Mutational analysis of a minibinder against a Nocardioides antitoxin-domain protein

The target is the antitoxin Xre/MbcA/ParS-like toxin-binding domain-containing protein from Nocardioides.

Target sequence: MSSCSPARVDPPEGGYDDGLGERLATWLEDLGLADQLAAAGLPTYDRAHDEVRWREPGTVEPLPPDRLVELDRQLRSQGDDPAHGIPVALVRLRREARVRAELLDGGWLDYAGVAALRGVSENAARFALHKASDRRSVLLVQQEGATLVPSFQLDGTGQVREELLTILETLLAASVDPWRAWIWLTTPAALLGGDVPHEVARDPEELPVVQRAAVALGERARASR

Starting binder sequence: MRTRRERFEEHMRLARRLKEIYLEVFPGGNGSPVEEAAYDEMSIESVKRAIRLLEAIKEEQAR

Folding the sequences together gives this model.
């Protein structure tokens, strides 16, 4: 057995031939991104003694060496695959996970909450919201078998804000993921100079730019199918 | 100074330029993650910086 062989990487028992696992872990730690692996559904690792052990997502099963090589290619610029030049994908996943948790912590109403604002029964609210969703005039998000109604889109009477209707239709017609639409509308948007789209939309003079940004997001969503 | 509309148009132009130069430098690459980052994650200044970096790489490749 030669652990010093310069040949291709084979899966040695108990470890990886070229120290890739240690280098990837160290790199992610230096970037402050190691904590985000589990939230992103990616392979994780732990450190024991002088060893880094990578595991399949959400399990204790060892990650095969070829899967570790592929993970490294996906997360950093190595070899001939230029798509990995900057760990943009991981930075994006970290931000989305944090924002998603914040939105779940209070940025929504259930059907009963909407019914209370509208002064109607829960069944009437559910029916009306289902019809509005079919017309692409309200954003609804499914989470663990429940329907969440993002509250940013509602006025004080529990109706969808009129200035958002065209923006919502644009996003939903393009099949933008409802979570992505919720996040985009409620967090700083780079294309809007770091301002929040649903807030910018309150100004009639600025609404056309928000609408154009929504079209651009929809075009990217269609292209990535 | 510049209106939001003017900044939006410049940002969109630069994001498209970033994807273009990226693919010129790496013709077999996947430009979609770079374009998405330019639209969603990167400030206009970060997009400009990335373009300058890729232009420098392209110039070096031409030698």
């Amino acid at each position: 057995m030669s652990s010093c062989s310069p040949a291709r990487v084979d899966p040695p028992e108990g470890g990886y031939d070229d120290g890739l696992g240690e280098r990837l872990a160290t790199w992610l730690e230096d970037l402050g991104l190691a904590d985000q692996l589990a939230a992103a559904g990616l392979p994780t690792y732990d450190r024991a003694h002088d060893e880094v052990r990578w595991r399949e997502p959400g399990t204790v099963e060892p990650l095969p060496p070829d899967r570790l090589v592929e993970l490294d290619r996906q997360l950093r610029s190595q070899g001939d695959d230029p798509a990995h030049g900057i760990p943009v994908a991981l930075v994006r996943l970290r931000r989305e996970a944090r924002v998603r948790a914040e939105l779940l912590d209070g940025g929504w109403l259930d059907y009963a909450g909407v019914a209370a604002l509208r002064g109607v029964s829960e069944n009437a609210a559910r029916f009306a919201l289902h019809k509005a969703s079919d017309r692409r005039s309200v954003l609804l998000v499914q989470q663990e078998g429940a329907t969440l109604v993002p509250s940013f889109q509602l006025d004080g009477t529990g109706q969808v804000r009129e200035e958002l209707l065209t923006i919502l239709e644009t996003l939903l017609a393009a099949s933008v993921d409802p979570w992505r639409a919720w996040i985009w509308l409620t967090t700083p948007a780079a294309l809007l100079g770091g301002d929040v789209p649903h807030e910018v939309a309150r100004d009639p003079e600025e609404l056309p730019v928000v609408q154009r940004a929504a079209v651009a997001l929809g075009e990217r969503a269609r292209a990535s199918r | 100074m510049r209106t939001r509309r003017e900044r939006f148009e410049e940002h969109m132009r630069l994001a498209r330029r970033l994807k273009e130069i990226y693919l010129e430098v790496f013709p077999g690459g996947n430009g979609s993650p770079v374009e998405e980052a330019a639209y969603d994650e990167m400030s206009i200044e970060s997009v400009k910086r990335a373009i300058r970096l890729l232009e420098a790489i392209k110039e070096e490749q031409a030698r």

All structures and binding outcomes are computed predictions, and none is measured.

1. The first binder mutant combines R to F at position 5 with Y to F at position 39. R5 lies against target V209, near the like-charged R212, and Y39 contacts target L191 and R220. Set against the starting sequence, the mutant is a weaker predicted binder. It cannot be placed reliably, so contacts do not explain the loss.

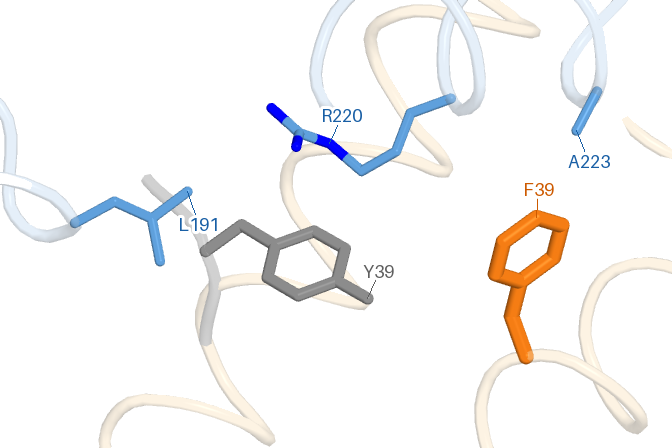
Y to F at position 39, overlaid on the parent pose near target L191, R220 and A223, with the old side chain gray, the new orange and target residues blue. Throughout, dashed lines are the polar contacts of just the one model drawn; some don't hold up in repeat predictions, and the text doesn't count them.

2. M to F at position 12 accompanies A to L at position 37. M12 contacts target L191 and A216, while A37 grazes target V88. The mutant is predicted to bind about as well as the parent sequence, which is retained. In a shifted pose, F12 loosens its contacts, L37 rests on target V88, and binder E36 and Y39 gain interactions. Gains and losses may cancel.

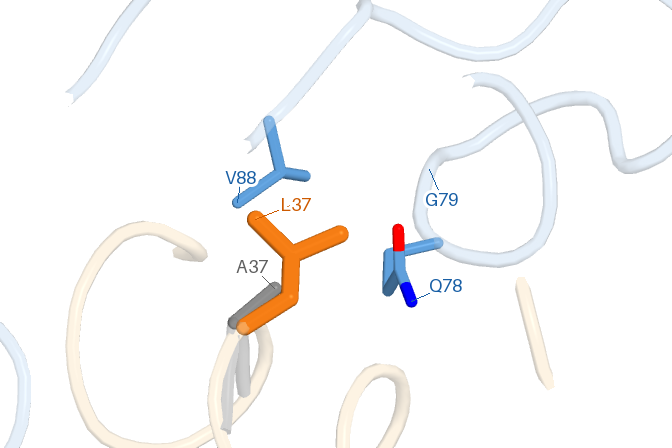
A to L at position 37, with target Q78, G79 and V88.

3. H to I at position 11 replaces a first-helix residue lying against target A190 and L191. The predicted effect is strongly unfavorable. No dependable pose emerges, possibly because branched, nonpolar isoleucine fits this target loop poorly.

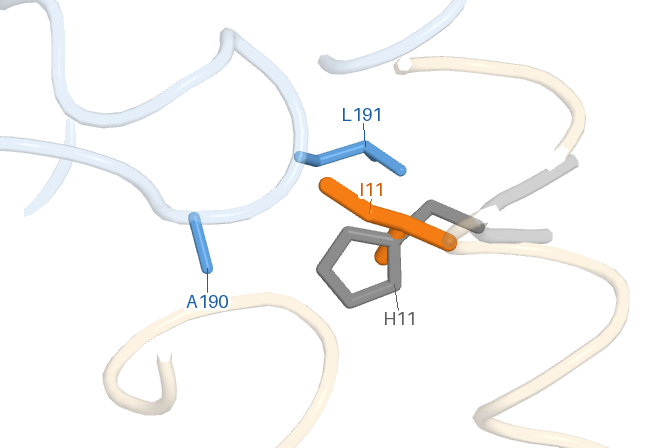
H to I at position 11, with target A190 and L191.

4. Y to R at position 22 is paired with E to D at position 36. Y22 has no stable target contact, and E36 forms a salt bridge with target R92. Computed binding comes out weaker than for the parent sequence. The binder's placement is uncertain, and the two effects cannot be separated.

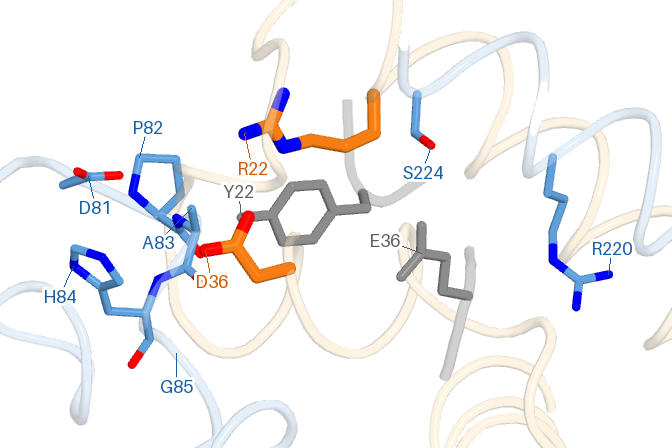
E to D at position 36 and Y to R at position 22, overlaid on the parent pose near target D81 to G85, R220 and S224.

5. R to N at position 4 replaces an arginine that pairs with target D195 and E206, contacts V200 and V209, and hydrogen-bonds to the L192 backbone. The mutation shifts predicted binding unfavorably. No reliable complex results; short, neutral asparagine probably cannot sustain that network.

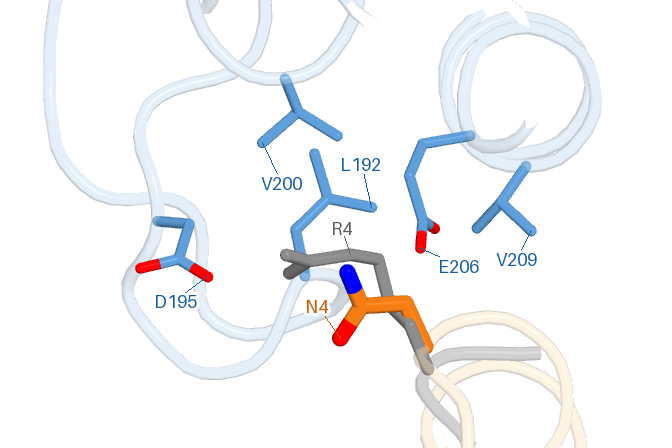
R to N at position 4, overlaid on the parent pose near target L192, D195, V200, E206 and V209.

6. E to D at position 36 now accompanies L to I at position 53. E36 pairs with target R92, while third-helix L53 has no consistent target contact. The predicted change in binding is a large increase, and this mutant becomes the parent sequence. In a shifted pose, D36 lies against target R92 and bridges R180 and R220. Binder E35 meets target R220, and binder Y39 and D40 gain backbone hydrogen bonds to target L191 and A190, respectively. The shorter acid plausibly suits the arginine cluster, but given mutant 4, I53 may contribute despite lacking stable contact.

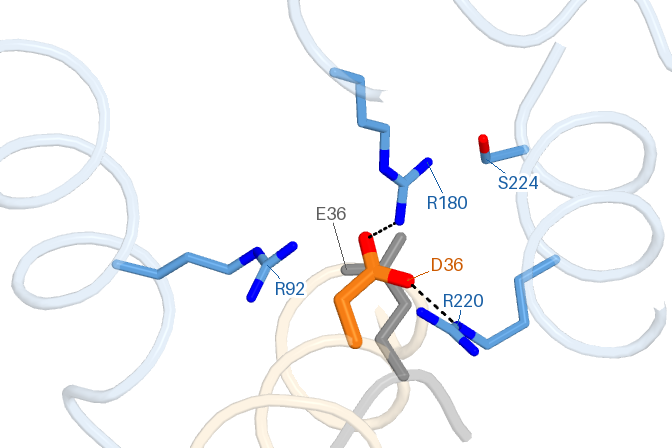
E to D at position 36, with target R92, R180, R220 and S224.

7. H to Q at position 11 is combined with E to G at position 41. H11 contacts target A190 and L191, and E41 pairs with target R92 and R95. Against the parent sequence, this is a much weaker predicted binder. Its pose is unresolved. Glycine removes a charge and may loosen the second helix, although either mutation could be responsible.

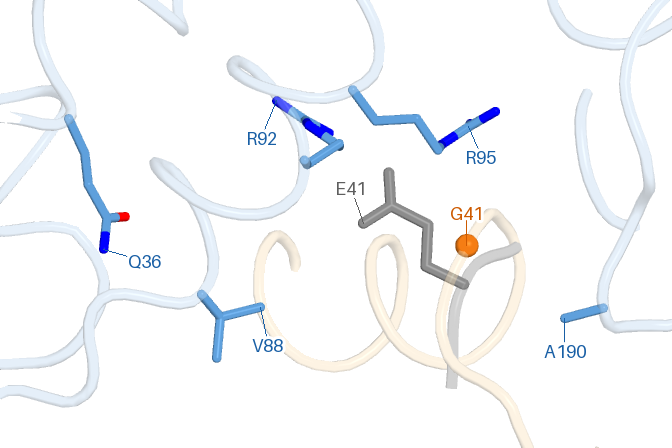
E to G at position 41, with target Q36, V88, R92, R95 and A190.

8. D to Y at position 36 accompanies R to Y at position 49. D36 engages target R92, R180 and R220, whereas R49 has no persistent target partner. The mutant is predicted to bind far worse than the parent sequence. The binder moves, Y36 holds no contact, Y49 only brushes target H84, and both recently gained backbone hydrogen bonds disappear. Losing the acid is the likelier cause.

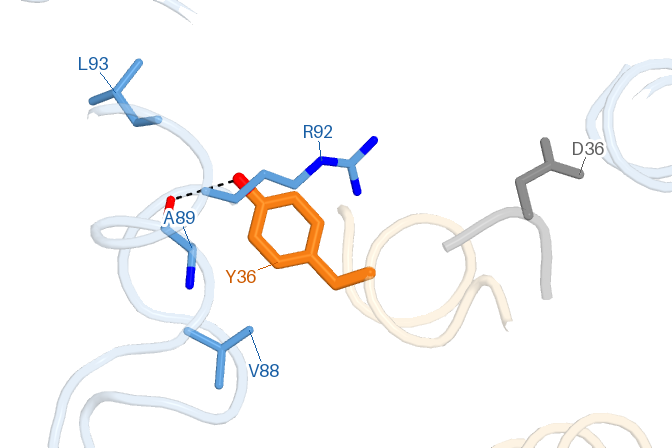
D to Y at position 36, with the parent overlaid on the new pose near target V88, A89, R92 and L93.

9. S to E at position 46 alters a third-helix residue without stable target contact. The computed effect on binding is unfavorable. E46 also finds no lasting partner, so contacts leave this result unexplained.

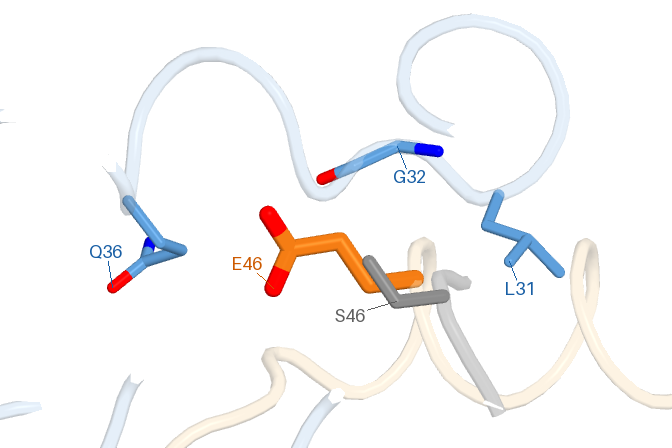
S to E at position 46, with target L31, G32 and Q36.

10. H to Q at position 11 is paired with E to A at position 20. H11 rests on target A190 and L191; E20 has no regular target contact. Predicted binding comes out weaker than for the parent sequence. Q11 keeps both contacts and A20 makes none, but binder M12 loses target A216. Glutamine may seat the helix less well, though its effect is not isolated.

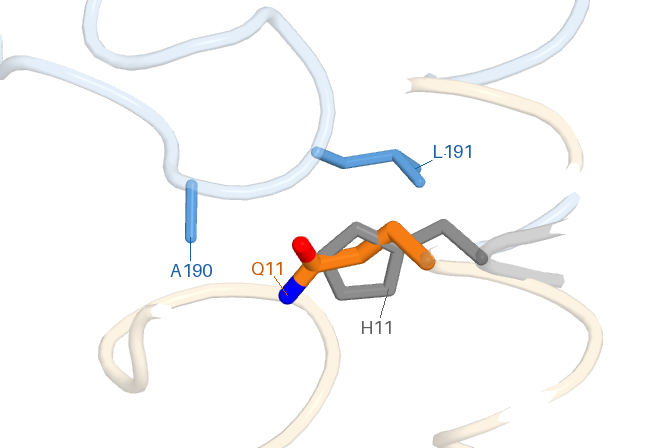
H to Q at position 11, with target A190 and L191.

11. P to V at position 33 accompanies E to Q at position 41. P33 contacts target A89, and E41 bridges target R92 and R95. Together they leave predicted binding about where it was and are not kept. V33 preserves the contact while Q41 loses the salt bridges, suggesting that these are dispensable unless valine compensates.

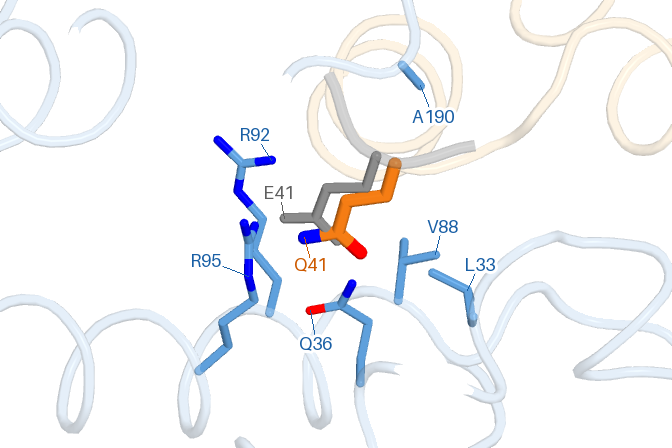
E to Q at position 41, with target Q36, R92, R95 and A190.

12. E to K at position 35 reverses a charge lying against target R220. The predicted change in binding is a decrease. K35 disengages and the pose shifts, separating binder D36 from target R92 and R180 and breaking binder Y39's backbone hydrogen bond. Repulsion from target R220 is a plausible cause.

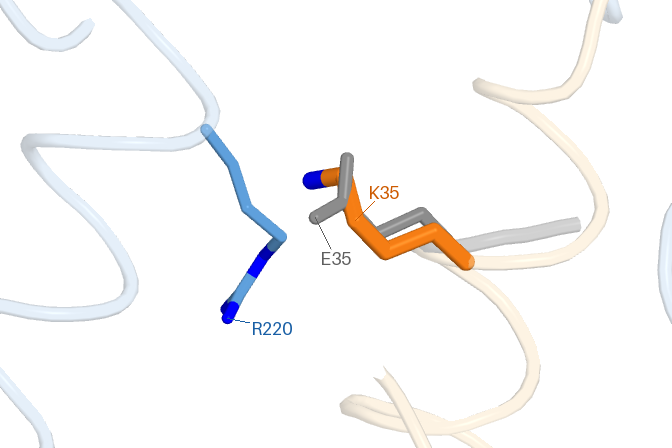
E to K at position 35, with the parent overlaid on the new pose near target R220.

13. D to E at position 40 lengthens an acid that bridges target R92 and R220 and shares a backbone hydrogen bond with A190. Relative to the parent sequence, the mutant is a far weaker predicted binder. It has no well-defined pose. Since charge is conserved, the extra length probably disrupts the fit.

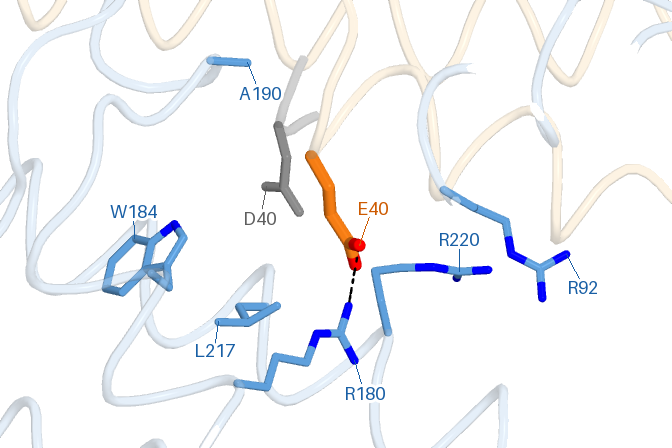
D to E at position 40, with target R92, R180, W184, A190 and R220.

14. H to Y at position 11 enlarges the ring contacting target A190 and L191. The mutant is expected to bind much worse than the parent sequence. It cannot be positioned with confidence. Alongside the isoleucine and glutamine results, this suggests a preference for histidine's compact, polar ring.

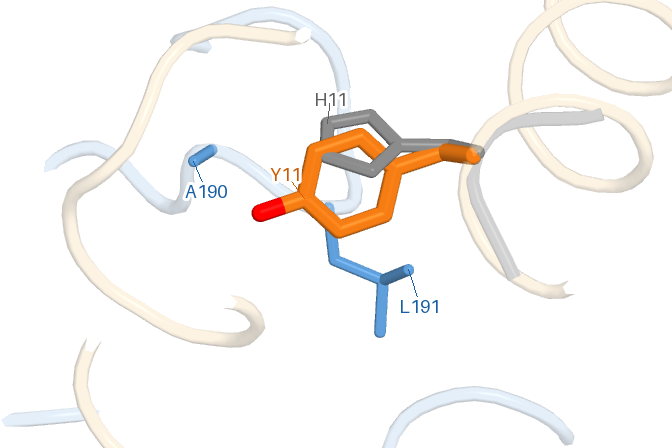
H to Y at position 11, with target A190 and L191.

15. E to D at position 41 shortens the acid paired with target R92 and R95. The predicted effect is favorable, and the mutation is carried forward. D41 keeps only the bridge to target R95. Contacts alone do not explain the gain, though a shorter side chain may be easier to accommodate.

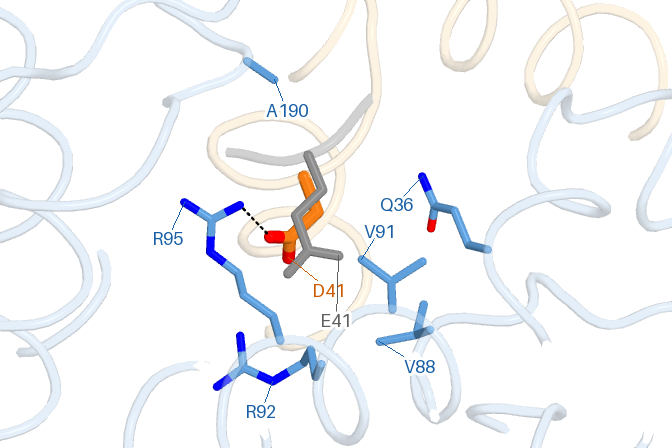
E to D at position 41, with target V88, V91, R92 and R95.

16. E to D at position 9 accompanies V to I at position 34. E9 pairs with target R212, and V34 skims target S77 and V88. Modelled binding comes out stronger than for the parent sequence, and both mutations are kept. D9 retains the salt bridge, while I34 settles against target I86. Added hydrophobic contact may help, but neither mutation is tested alone.

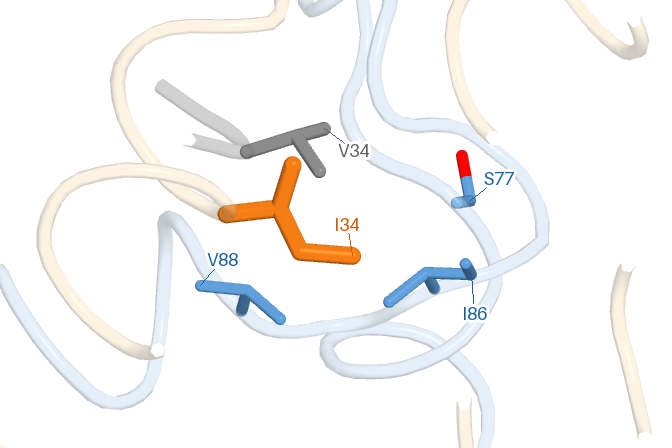
V to I at position 34, with target S77, I86 and V88.

17. D to H at position 36 replaces the acid among target R92, R180 and R220. The mutation shifts predicted binding sharply downward. H36 touches only target R220. The binder moves, gaining contacts through its R5, H11 and D40 but losing others through D9, M12 and E35. Largely neutral histidine presumably cannot replace aspartate's salt bridges.

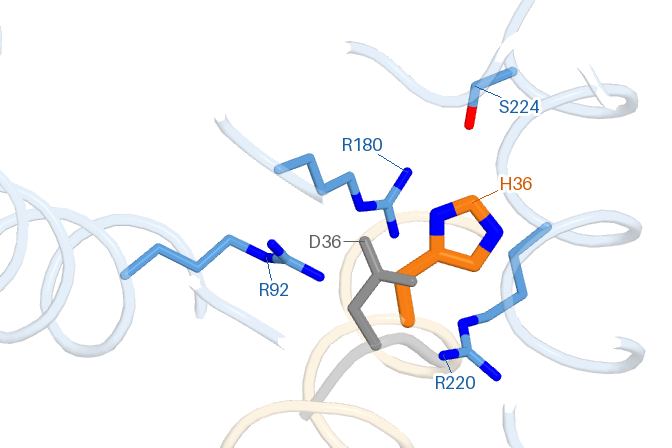
D to H at position 36, with target R92, R180, R220 and S224.

18. M to I at position 12 is combined with I to Q at position 34. M12 contacts target L191 and A216, and I34 contacts target I86. The predicted change in binding is a large decrease. I12 keeps only target L191, and Q34 merely grazes target V88. As the pose shifts, binder D36 loses target R92 and R180, and binder D40 loses a hydrogen bond to target W184. Reduced hydrophobic packing at either site may be responsible.

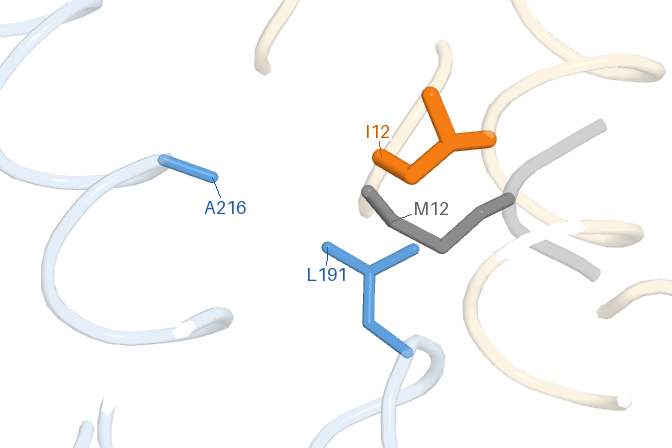
M to I at position 12, with target L191 and A216.

The best design overall is mutant 16, predicted to bind far better than the starting sequence. It carries E to D at positions 9, 36 and 41, V to I at position 34, and L to I at position 53.

Final sequence: MRTRRERFDEHMRLARRLKEIYLEVFPGGNGSPIEDAAYDDMSIESVKRAIRILEAIKEEQAR

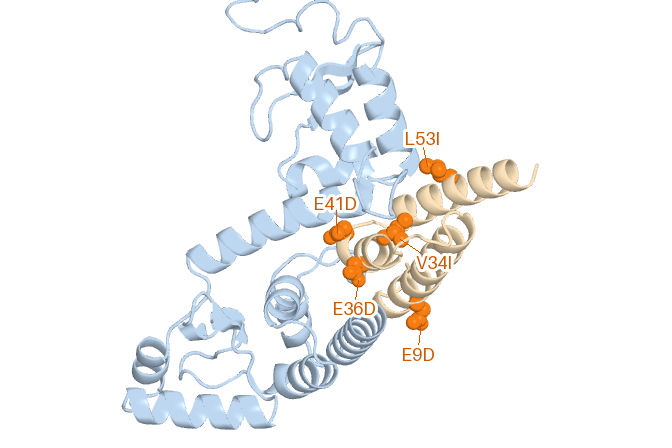
The final complex, with the target pale blue, the binder pale orange and side chains that differ from the start as orange spheres.

The predictions favor an acidic second helix facing the target's arginines. Binder D36 pairs with target R180 and R220, D40 with target R92 and R220, and D41, in the final complex, with target R92 and R95. Length matters as well as charge: single mutations favor aspartate over glutamate at positions 40 and 41. Binder E35 rests on target R220, while the backbones of Y39 and D40 bond to the target loop at L191 and A190.

On the first helix, the favored design places R4 at target D195 and E206, an acid at position 9 opposite target R212, and F8, H11 and M12 around target L191. Hydrophobic binder residues extend the interface, with I34 and L54 on target I86 and I53 on target D30 and L31.

The predictions argue against asparagine at position 4, lysine at 35, aromatic rings at 36, glutamate at 40 or 46, and replacing H11. Isoleucine at 12 with glutamine at 34, and phenylalanine at both 5 and 39, are disfavored as pairs.